# Reading Mutations at a Nanobody Interface

The target is a DNA-binding protein from Bifidobacterium, and the sequence shown may be only one of its domains.

Target sequence: MATDMLPKYVRDISDRLDVLADTVRDVFDTIYVNEEEAMRFLGVGRDFFRRYYKPFCGLKQGNTMTYRKSELLARRERLRSELGGSRAVDSE

Starting nanobody, numbered sequentially from its first residue: EVQLQASGGGLVQAGGSLRLSCAASRSISNIRYDGWYRQAPGKQRELVASISKYGNTFYPDSVKGRFAISRDNAENTVYLQMNSLKPEDTAVYYCNTYKGGGRSFWGQGTQVTVSS

Co-folded model of the target and the binder:
């Protein structure tokens, strides 16, 4: 394939399509309106949520924090890696 | 099609330092996390450094204070500074960029060997 003969235009279009795809995913994303709803979705307690999720997630809108499902799930997957990679140092 | 290129591994004496680099072939949109993993022979791959899109970092206690992850968005590159290396740090190191929803990019491994 001679993609090098269409260099900048093809890469620009691909980049714009990636951004568009990400935008569409955001539109269909579930938003939890508060900490309690996010905790219920995740199945975790308040102290665990505040220690391991809240510093990494959430969108501040005025006086409230809302939580995207995709961000909570991404954090949950990363947290599994954090806990799996550091089991000898788990501190509760 | 984004490719991640990991480099900077090598042989180093205990107590030494290495800096690993992970360059993306082009810009990646909506990154959730960048990270470095390592896998020693006969062991599970483990996360050794992570940085969120907001700049929050994580290190397991085995490397905390010795390893530092950073990201250069202008160069599409993620770094791992490894100081005070120990023989137990010997492993193949892999970089990873995670966009969420199972969408990940992985670099090829770079070998780090720490002699005693």
């Amino acid at each position: 394939m001679a993609t090098d003969m269409l260099p900048k235009y093809v890469r620009d279009i691909s980049d714009r399509l990636d951004v568009l795809a990400d935008t569409v995913r955001d539109v269909f994303d579930t938003i939890y309106v508060n900490e309690e709803e996010a905790m219920r979705f995740l199945g975790v307690g308040r102290d665990f949520f505040r220690r391991y999720y809240k510093p990494f997630c959430g969108l501040k809108q005025g006086n409230t924090m809302t939580y995207r499902k995709s961000e909570l799930l991404a954090r949950r997957e990363r947290l599994r890696s954090e806990l799996g990679g550091s089991r000898a140092v788990d501190s509760e | 099609e984004v490719q991640l290129q990991a480099s900077g591994g090598g042989l180093v004496q205990a107590g030494g330092s290495l800096r690993l680099s992970c360059a993306a072939s082009r810009s990646i949109s909506n990154i959730r996390y960048d990270g470095w993993y390592r896998q020693a022979p006969g062991k599970q791959r483990e996360l050794v450094a992570s940085i969120s899109k907001y700049g929050n970092t994580f290190y397991p206690d085995s490397v905390k204070g010795r390893f530092a992850i950073s990201r250069d968005n202008a160069e599409n590159t993620v770094y791992l500074q490894m100081n005070s290396l120990k023989p137990e740090d010997t492993a193949v190191y892999y970089c990873n960029t995670y966009k969420g929803g199972g969408r990940s990019f992985w670099g090829q491994g770079t070998q780090v060997t720490v002699s005693s």

Every structure and every change in binding described here was computed with a structure prediction model; nothing was measured in the laboratory.

## Trial 1

The first mutation put phenylalanine in place of Tyr33, in the nanobody's first binding loop (CDR1). By the model, the variant was less likely to bind, so the starting design remained the current lead. Tyr33 had rested against the target's Arg75 and Arg78. The model could not place the variant reliably, so its new contacts cannot be read. Phenylalanine keeps the aromatic ring and loses only the hydroxyl. That hydroxyl had no recorded bond to the target, so the contacts do not explain why losing it mattered.

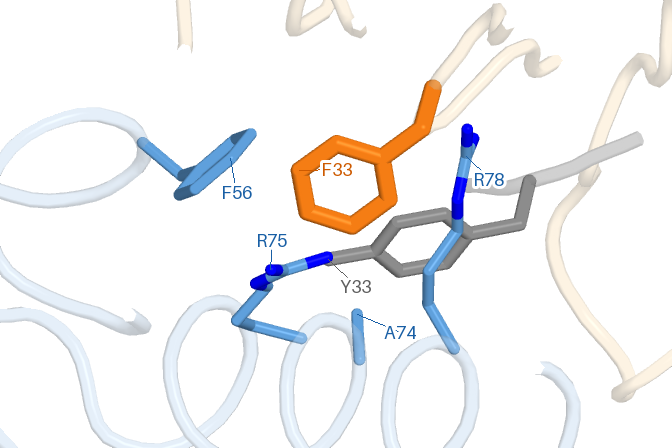
Phenylalanine in place of Tyr33, with the old side chain in gray, the new one in orange and the target's Phe56, Ala74, Arg75 and Arg78 in blue. The close-ups each come from a single predicted structure, whose polar contacts are dashed; the discussion ignores those that don't recur across predictions.

## Trial 2

Glutamate was placed at another CDR1 position, in place of Arg32. This mutation was predicted to weaken binding, and the current lead was unchanged. Arg32 had formed a salt bridge with the target's Glu71 and a hydrogen bond with its Ser70, and had lain against its Ala74. No dependable position was predicted for the variant. The likely reason for the loss is charge: glutamate replaces an attraction to Glu71 with a repulsion.

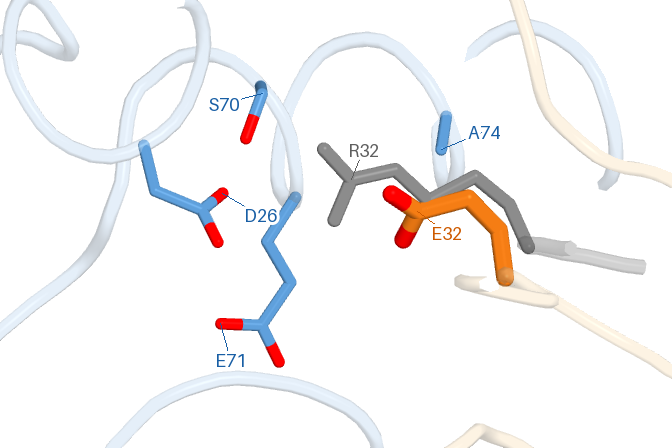
Glutamate in place of Arg32, with the target's Asp26, Ser70, Glu71 and Ala74.

## Trial 3

Three mutations came together: arginine in place of Lys53 and proline in place of Asn56, both in the second loop (CDR2), and tryptophan in place of Tyr98 in the third (CDR3). Predicted affinity was higher, and all three were carried into a new current lead. Arg53 kept the salt bridge that Lys53 had made with the target's Glu71. Asn56 had touched only the target's Phe56, whereas Pro56 reached both Pro55 and Phe56. Tyr98 had lain on the target's Ala74 and Glu77 and hydrogen-bonded to Glu77. Trp98 gave up that bond but added contact with Arg78. Elsewhere, the binder's Tyr33 lost its contact with Arg75. The wider contacts at positions 56 and 98 may have helped, but nothing here separates the three mutations.

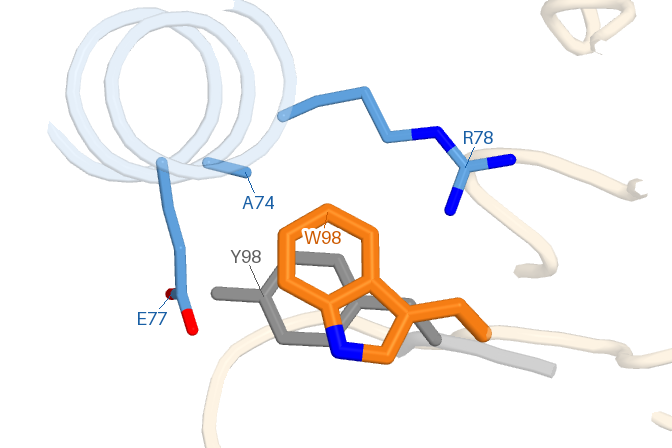
Tryptophan in place of Tyr98, with the target's Ala74, Glu77 and Arg78.

## Trial 4

This trial changed three CDR1 residues: lysine in place of Arg26, phenylalanine in place of Ser29 and glutamine in place of Asn30. The combination was expected to hurt binding badly, and the current lead stayed as it was. Arg26 had formed a salt bridge with the target's Asp15, despite sitting near the positive charge of Arg11. Ser29 and Asn30 had both hydrogen-bonded to the target's Asp22. The variant's placement was too uncertain to show what replaced these contacts. Lysine preserves the charge and glutamine the amide, while phenylalanine gives up a hydroxyl that had been in use. That makes phenylalanine the sharpest chemical change, but the trial cannot say which mutation did the harm.

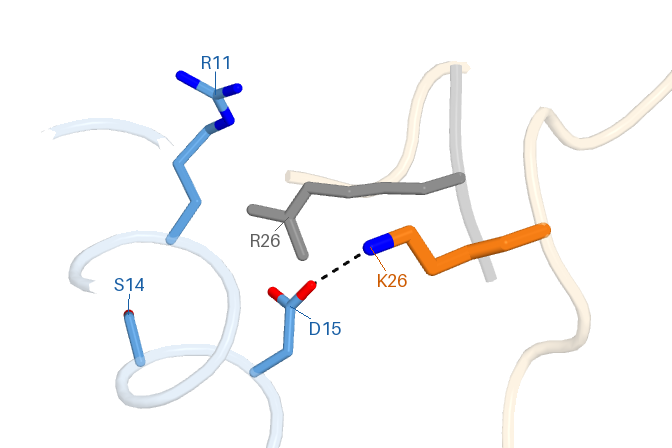
Lysine in place of Arg26, with the target's Arg11, Ser14 and Asp15.

## Trial 5

Leucine in place of Arg26 and glycine in place of Ser29 were combined with serine in place of Arg103, in CDR3. By the model, this version was less likely to bind, and the current lead held. Arg26 had paired with the target's Asp15, Ser29 had hydrogen-bonded to Asp22, and Arg103 had formed a salt bridge with Asp22. None of the three replacements made a lasting contact with the target, and the binder's Lys99 lost its own salt bridge with Asp22. Removing two positive charges from an acidic area probably contributed, though the mutations were not tested apart.

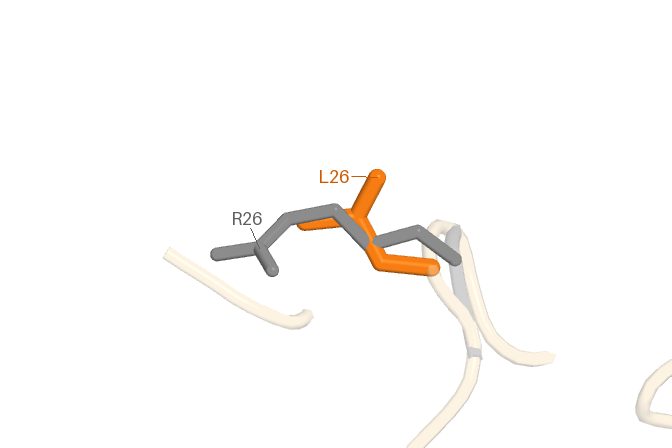
Leucine in place of Arg26, with the old binder laid onto the new pose; no target residue is close enough to be drawn.

## Trial 6

Next came serine in place of Arg26, proline in place of Arg53 and histidine in place of Asn96, one mutation in each binding loop. Together they were predicted to weaken binding, and none was carried forward. Arg26 had its salt bridge with the target's Asp15 and Arg53 had one with Glu71, while Asn96 made only marginal contact with Arg78. The variant could not be positioned with confidence. Neither serine nor proline carries a charge, so the loss of both salt bridges is a reasonable suspect. The part played by histidine is unknown.

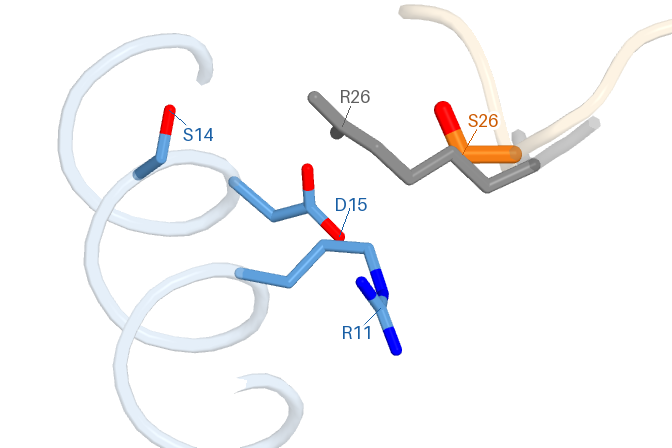
Serine in place of Arg26, with the variant laid onto the earlier design's pose and the target's Arg11, Ser14 and Asp15.

## Trial 7

Proline in place of Arg26 and glycine in place of Tyr33, both in CDR1, were joined by phenylalanine in place of Ser50 in CDR2. Predicted affinity was far lower, leaving the current lead in place. Before the change, Arg26 was paired with the target's Asp15, Tyr33 lay against Arg78, and Ser50 hydrogen-bonded to Arg78. No trustworthy arrangement emerged for the variant. The set removed a charge, an aromatic ring and a hydroxyl at once. Any of these could have hurt, and the trial does not divide the blame.

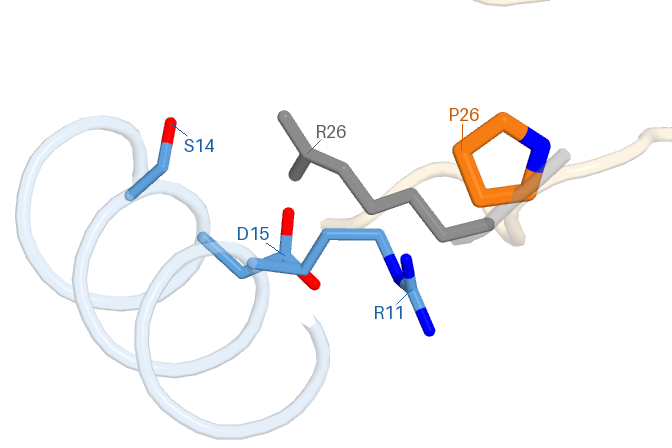
Proline in place of Arg26, with the target's Arg11, Ser14 and Asp15.

## Trial 8

Asparagine in place of Tyr33 was paired with glutamate in place of Pro56 in CDR2. The model expected much weaker binding, and the current lead survived. Tyr33 had rested on the target's Arg78, and Pro56 on its Pro55 and Phe56. With no reliable pose for the variant, the new contacts are unknown. Glutamate would bring a charge to a nonpolar pair, a plausible mismatch. Asparagine also removed the ring at position 33, however, so the cause remains shared.

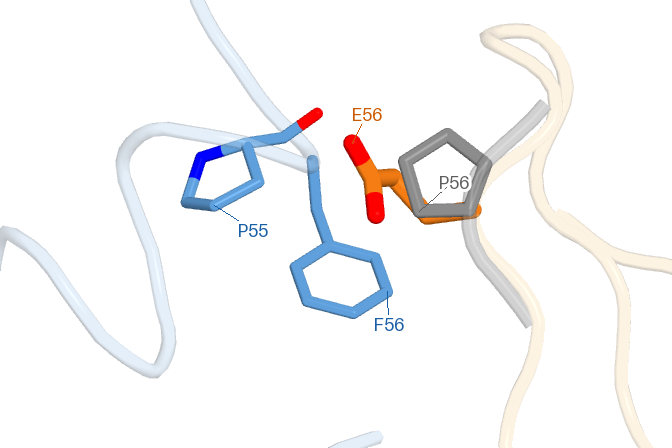
Glutamate in place of Pro56, with the variant laid onto the earlier design's pose and the target's Pro55 and Phe56.

## Trial 9

A single mutation, leucine in place of Tyr54 in CDR2, was predicted to strengthen binding, and it joined the current lead. Tyr54 had lain against the target's Phe56; Leu54 touched both Phe56 and Cys57. Nearby, the binder's Tyr33 gained a hydrogen bond to Arg75, and the side chain of Arg53 gained one to the backbone of Gly58. There were costs too: Asn30 lost its hydrogen bond to Asp22, and Arg32 kept contact with Glu71 but lost the salt bridge. Because leucine was the only mutation, the predicted gain belongs to it. A likely reason is that a compact, nonpolar side chain suits this nonpolar spot.

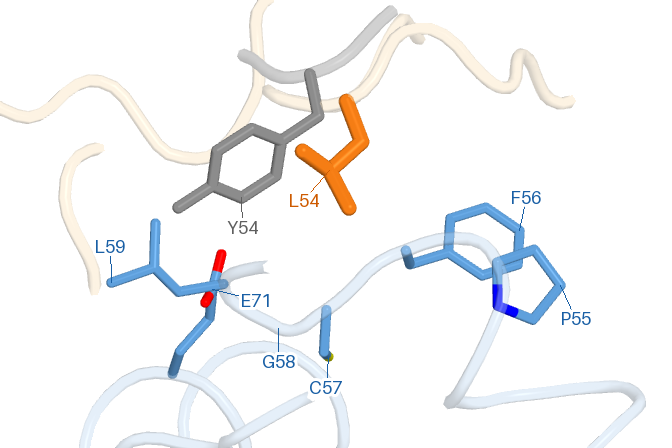
Leucine in place of Tyr54, with the target's Pro55, Phe56, Cys57, Gly58, Leu59 and Glu71.

## Trial 10

Asparagine in place of Arg32 was also tested alone. By the model, it made binding much less likely, so Arg32 stayed in the current lead. Arg32 had hydrogen-bonded to the target's Ser70 and touched Glu71. Asn32 touched Glu71 and Ala74, but the binder settled differently on the target. Arg26 lost its salt bridge with Asp15, and Ser29 its hydrogen bond to Asp22. The binder's Glu1 made a backbone hydrogen bond to Asp15, but its negative charge now sat near Asp18. The simplest inference is that this acidic neighborhood favors a positive charge at position 32, which asparagine lacks.

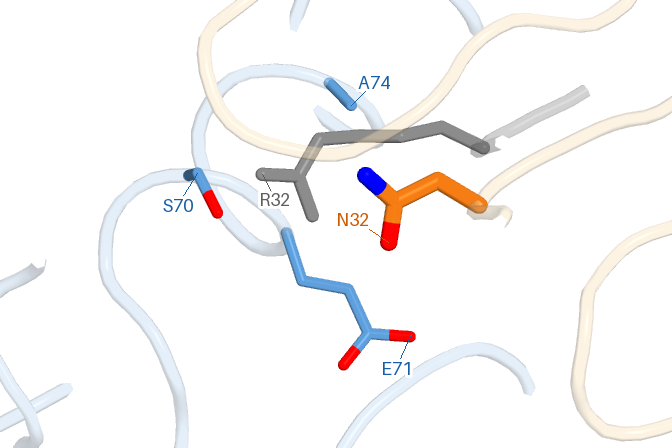
Asparagine in place of Arg32, with the target's Ser70, Glu71 and Ala74.

## Trial 11

Two neighbors in CDR2 changed together: leucine in place of Thr57 and tyrosine in place of Phe58. Predicted affinity was far lower, and neither mutation was kept. Thr57 had made no lasting contact with the target, and neither did Leu57. Phe58 had lain against the target's Glu82. Tyr58 kept that contact, and its side chain added a hydrogen bond to the Glu82 backbone. On contacts alone the variant looks no poorer, so they do not explain the large predicted loss.

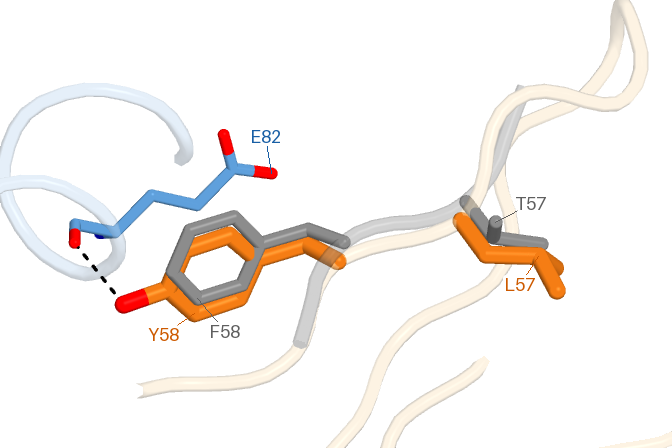
Tyrosine in place of Phe58 and leucine in place of Thr57, with the target's Glu82.

## Trial 12

Here alanine in place of Asp34, in CDR1, accompanied tyrosine in place of Leu54 and tyrosine in place of Phe58. The trio was expected to hurt binding severely, and the current lead did not change. Asp34 had only grazed the target's Arg78, Leu54 had touched Phe56 and Cys57, and Phe58 had lain on Glu82. The variant's pose was too doubtful to interpret. Restoring tyrosine at position 54 undoes the mutation that helped in Trial 9, which fits the direction of the result. With two other mutations present, it cannot be given the whole blame.

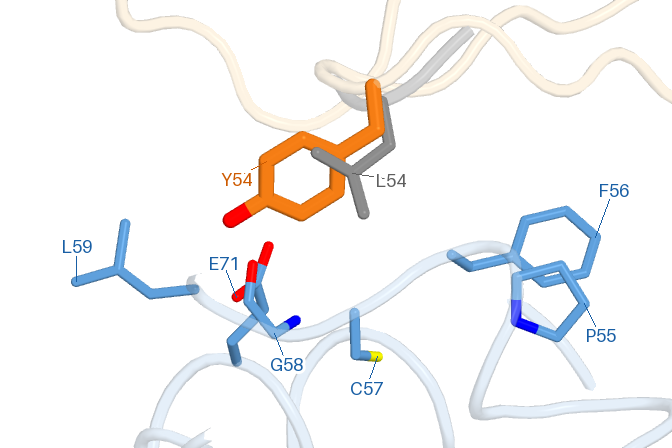
Tyrosine in place of Leu54, with the variant laid onto the earlier design's pose and the target's Pro55, Phe56, Cys57, Gly58, Leu59 and Glu71.

## Trial 13

One mutation fell in each loop: serine in place of Asn30, leucine in place of Thr57 and aspartate in place of Ser104. Together they were predicted to strengthen binding, and all three entered the current lead. Asn30 had touched the target's Asp22. The side chain of Ser30 hydrogen-bonded to Asp22 and to the backbone of Asp18. Leu57 made slight contact with Pro55, where Thr57 had made none. Ser104 had also been idle, but Asp104 formed a salt bridge with Arg78.

The binder shifted as well. Arg32 regained its salt bridge with Glu71 while losing a hydrogen bond to Ser70, and Tyr33 reached Phe56. In exchange, Arg26 lost its salt bridge with Asp15, and Ser29 its hydrogen bond to Asp22. The new pairing of opposite charges at position 104 is a plausible contributor, but the three mutations were never separated.

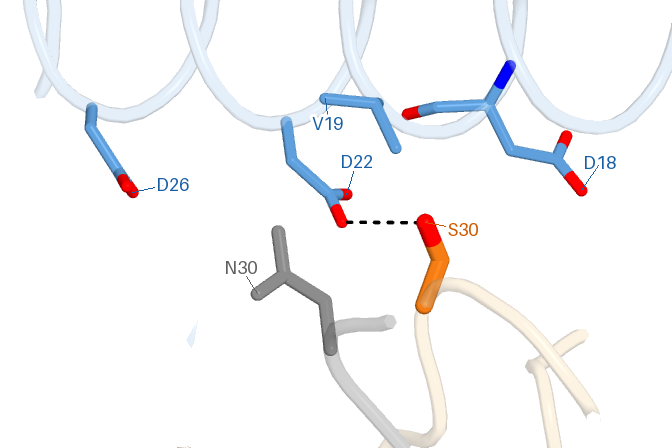
Serine in place of Asn30, with the target's Asp18, Val19, Asp22 and Asp26.

## Trial 14

Asparagine in place of Arg32 returned, now with tyrosine in place of Pro56 and glutamate in place of Leu57. By the model, binding became much less likely, and the current lead stood. Arg32 had paired with the target's Glu71 and hydrogen-bonded through its side chain to the Ser70 backbone; Asn32 touched only Ala74. Pro56 had contacted Phe56, Cys57 and Leu59, whereas Tyr56 contacted Phe56, Cys57 and Gly58. Glu57 lost the faint touch that Leu57 had made on Pro55. The binder's Tyr33 also lost its contacts with Phe56, Arg75 and Arg78. Losing the charge at position 32 is a likely factor, since the same mutation did badly alone, but the other two may have added to the harm.

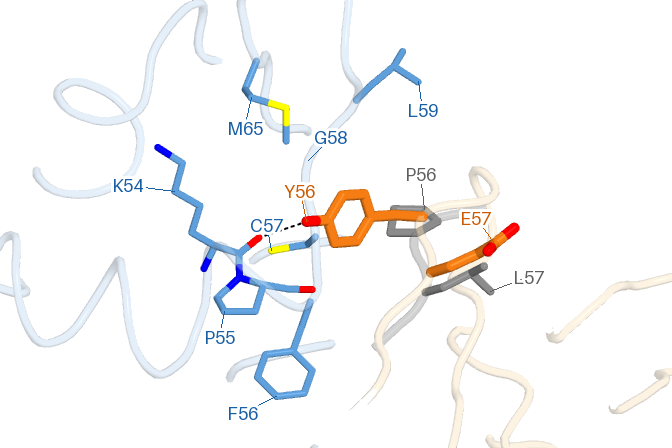
Tyrosine in place of Pro56 and glutamate in place of Leu57, with the target's Lys54, Pro55, Phe56, Cys57, Gly58, Leu59 and Met65.

## Trial 15

Two CDR1 mutations were combined: leucine in place of Ser29 and alanine in place of Asp34. Predicted affinity was higher, and both were adopted into the current lead. Ser29 had hydrogen-bonded to the target's Asp15 and Asp18; Leu29 instead lay against Val19. Position 34 made no lasting contact before or after. Ser27 gained a backbone hydrogen bond to Asp15, and Arg53 came into contact with Asp22, while Ser30 lost its hydrogen bonds to Asp22 and the Asp18 backbone. Leucine meeting valine is a sound nonpolar match and may explain part of the gain, but alanine's share is unresolved.

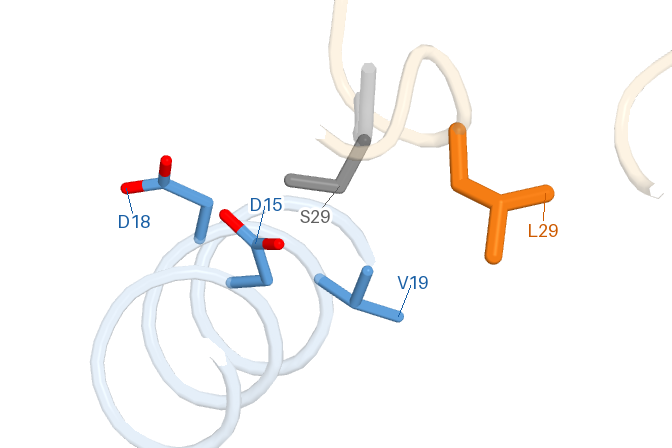
Leucine in place of Ser29, with the target's Asp15, Asp18 and Val19.

## Trial 16

Tyrosine in place of Phe58 was tried again, this time with arginine in place of Gly101 in CDR3. Predicted binding was essentially unchanged, and the current lead was retained without them. Phe58 had lain against the target's Pro55 and Phe56, and Tyr58 did the same. Position 101 kept its backbone hydrogen bond to Glu77, which does not depend on the side chain. The preserved contacts fit the flat result.

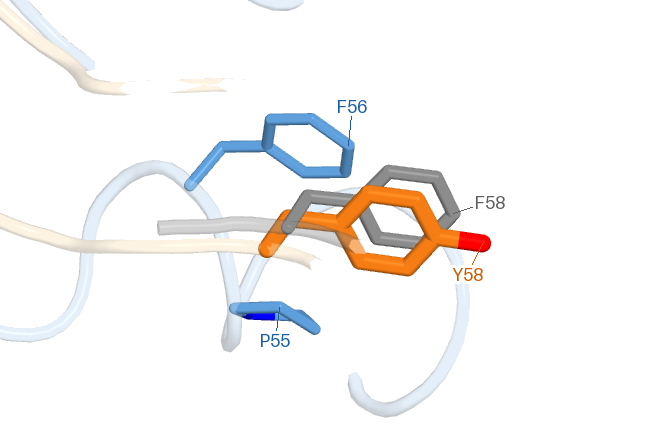
Tyrosine in place of Phe58, with the target's Pro55 and Phe56.

## Trial 17

Arginine in place of Tyr33 was a lone mutation. It was predicted to weaken binding greatly, and Tyr33 remained in the current lead. Tyr33 had touched the target's Phe56, Arg75 and Arg78. Arg33 formed a salt bridge with Glu82 and still touched Arg78, but its positive charge sat close to both Arg75 and Arg78. Contact with Phe56 disappeared, both from position 33 and from the binder's Ser50. Repulsion between like charges probably outweighed the new salt bridge.

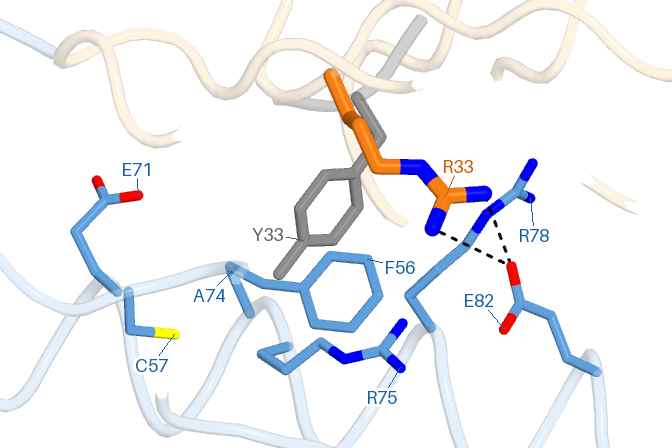
Arginine in place of Tyr33, with the target's Phe56, Cys57, Glu71, Ala74, Arg75, Arg78 and Glu82.

## Trial 18

Phenylalanine in place of Leu54 was combined with valine in place of Phe58. The pair was expected to hurt binding strongly, and neither was carried forward. Leu54 had rested on the target's Leu59 and Glu71. Phe54 touched Asp26, Arg68 and Glu71, with a backbone hydrogen bond to Glu71. Phe58 had contacted Pro55 and Phe56, but Val58 reached only Phe56. Ser52 and Gly55 each gained a hydrogen bond to Glu71, while Tyr33 lost Phe56 and Arg75, and Leu47 lost Phe56. Reduced nonpolar contact around the target's Phe56 may explain the result, though the two mutations cannot be ranked.

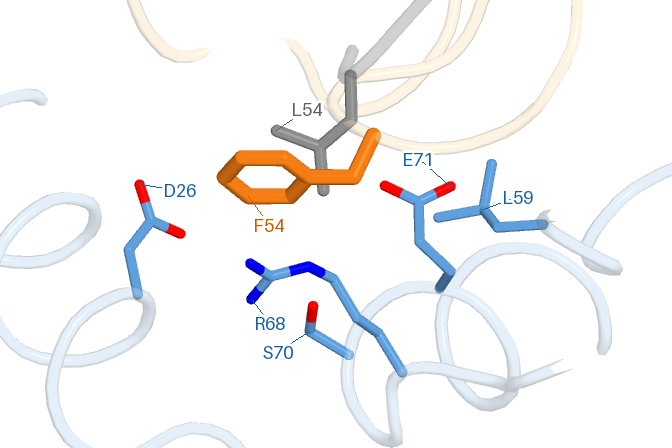
Phenylalanine in place of Leu54, with the target's Asp26, Leu59, Arg68, Ser70 and Glu71.

## The Final Design

The best design overall was the one produced in Trial 15. It differs from the start by Leu29, Ser30, Ala34, Arg53, Leu54, Pro56, Leu57, Trp98 and Asp104, and it was predicted to bind far better than the starting nanobody.

Final sequence: EVQLQASGGGLVQAGGSLRLSCAASRSILSIRYAGWYRQAPGKQRELVASISRLGPLFYPDSVKGRFAISRDNAENTVYLQMNSLKPEDTAVYYCNTWKGGGRDFWGQGTQVTVSS

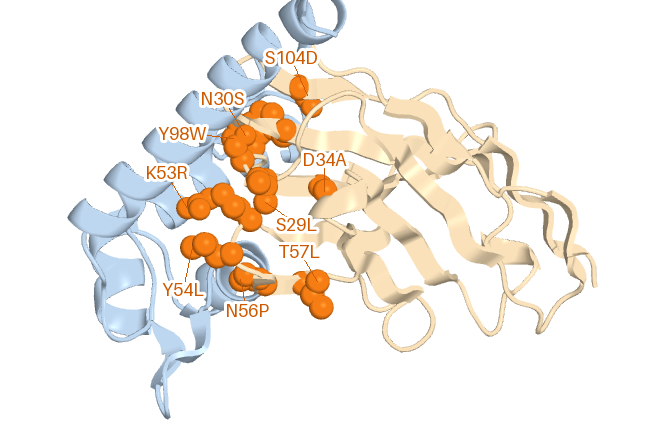
The whole final complex, with the target in pale blue, the binder in pale orange and the side chains that differ from the start as orange spheres.

## What This Target Wants from a Binder

The predictions favor positive charge facing the target's acidic helix residues. Position 32 is the clearest case: Arg32 pairs with Asp22 and Glu71 in the final model, and both glutamate and asparagine did worse as lone mutations. Arg26, Arg53, Lys99 and Arg103 also pair with acidic residues. Replacing Arg26, or removing the charge at 53 or 103, occurred only in losing combinations, so the case for each alone is weaker.

Position 33 favors tyrosine. Phenylalanine and arginine each lost alone, arginine heavily, so a ring by itself was not enough and a positive charge beside Arg75 and Arg78 is best avoided. Opposite those arginines, a negative charge looks more suitable, as with Asp104, although that mutation arrived in a group.

Around the target's Pro55, Phe56, Cys57 and Leu59, nonpolar side chains are favored. Leu54 beat tyrosine directly, and proline at 56 belongs to the best design, while glutamate and tyrosine there appeared only in losing sets. Phe58 seems to tolerate tyrosine in the final setting, but valine there came with a loss.

Other preferences remain tentative. Leu29 and Trp98 offer useful nonpolar contact, but both came with other mutations, and phenylalanine and glycine at 29 fell in losing groups. Leu57 and Ala34 each appeared in both losing and winning combinations, a reminder that a mutation's predicted effect can depend on its companions.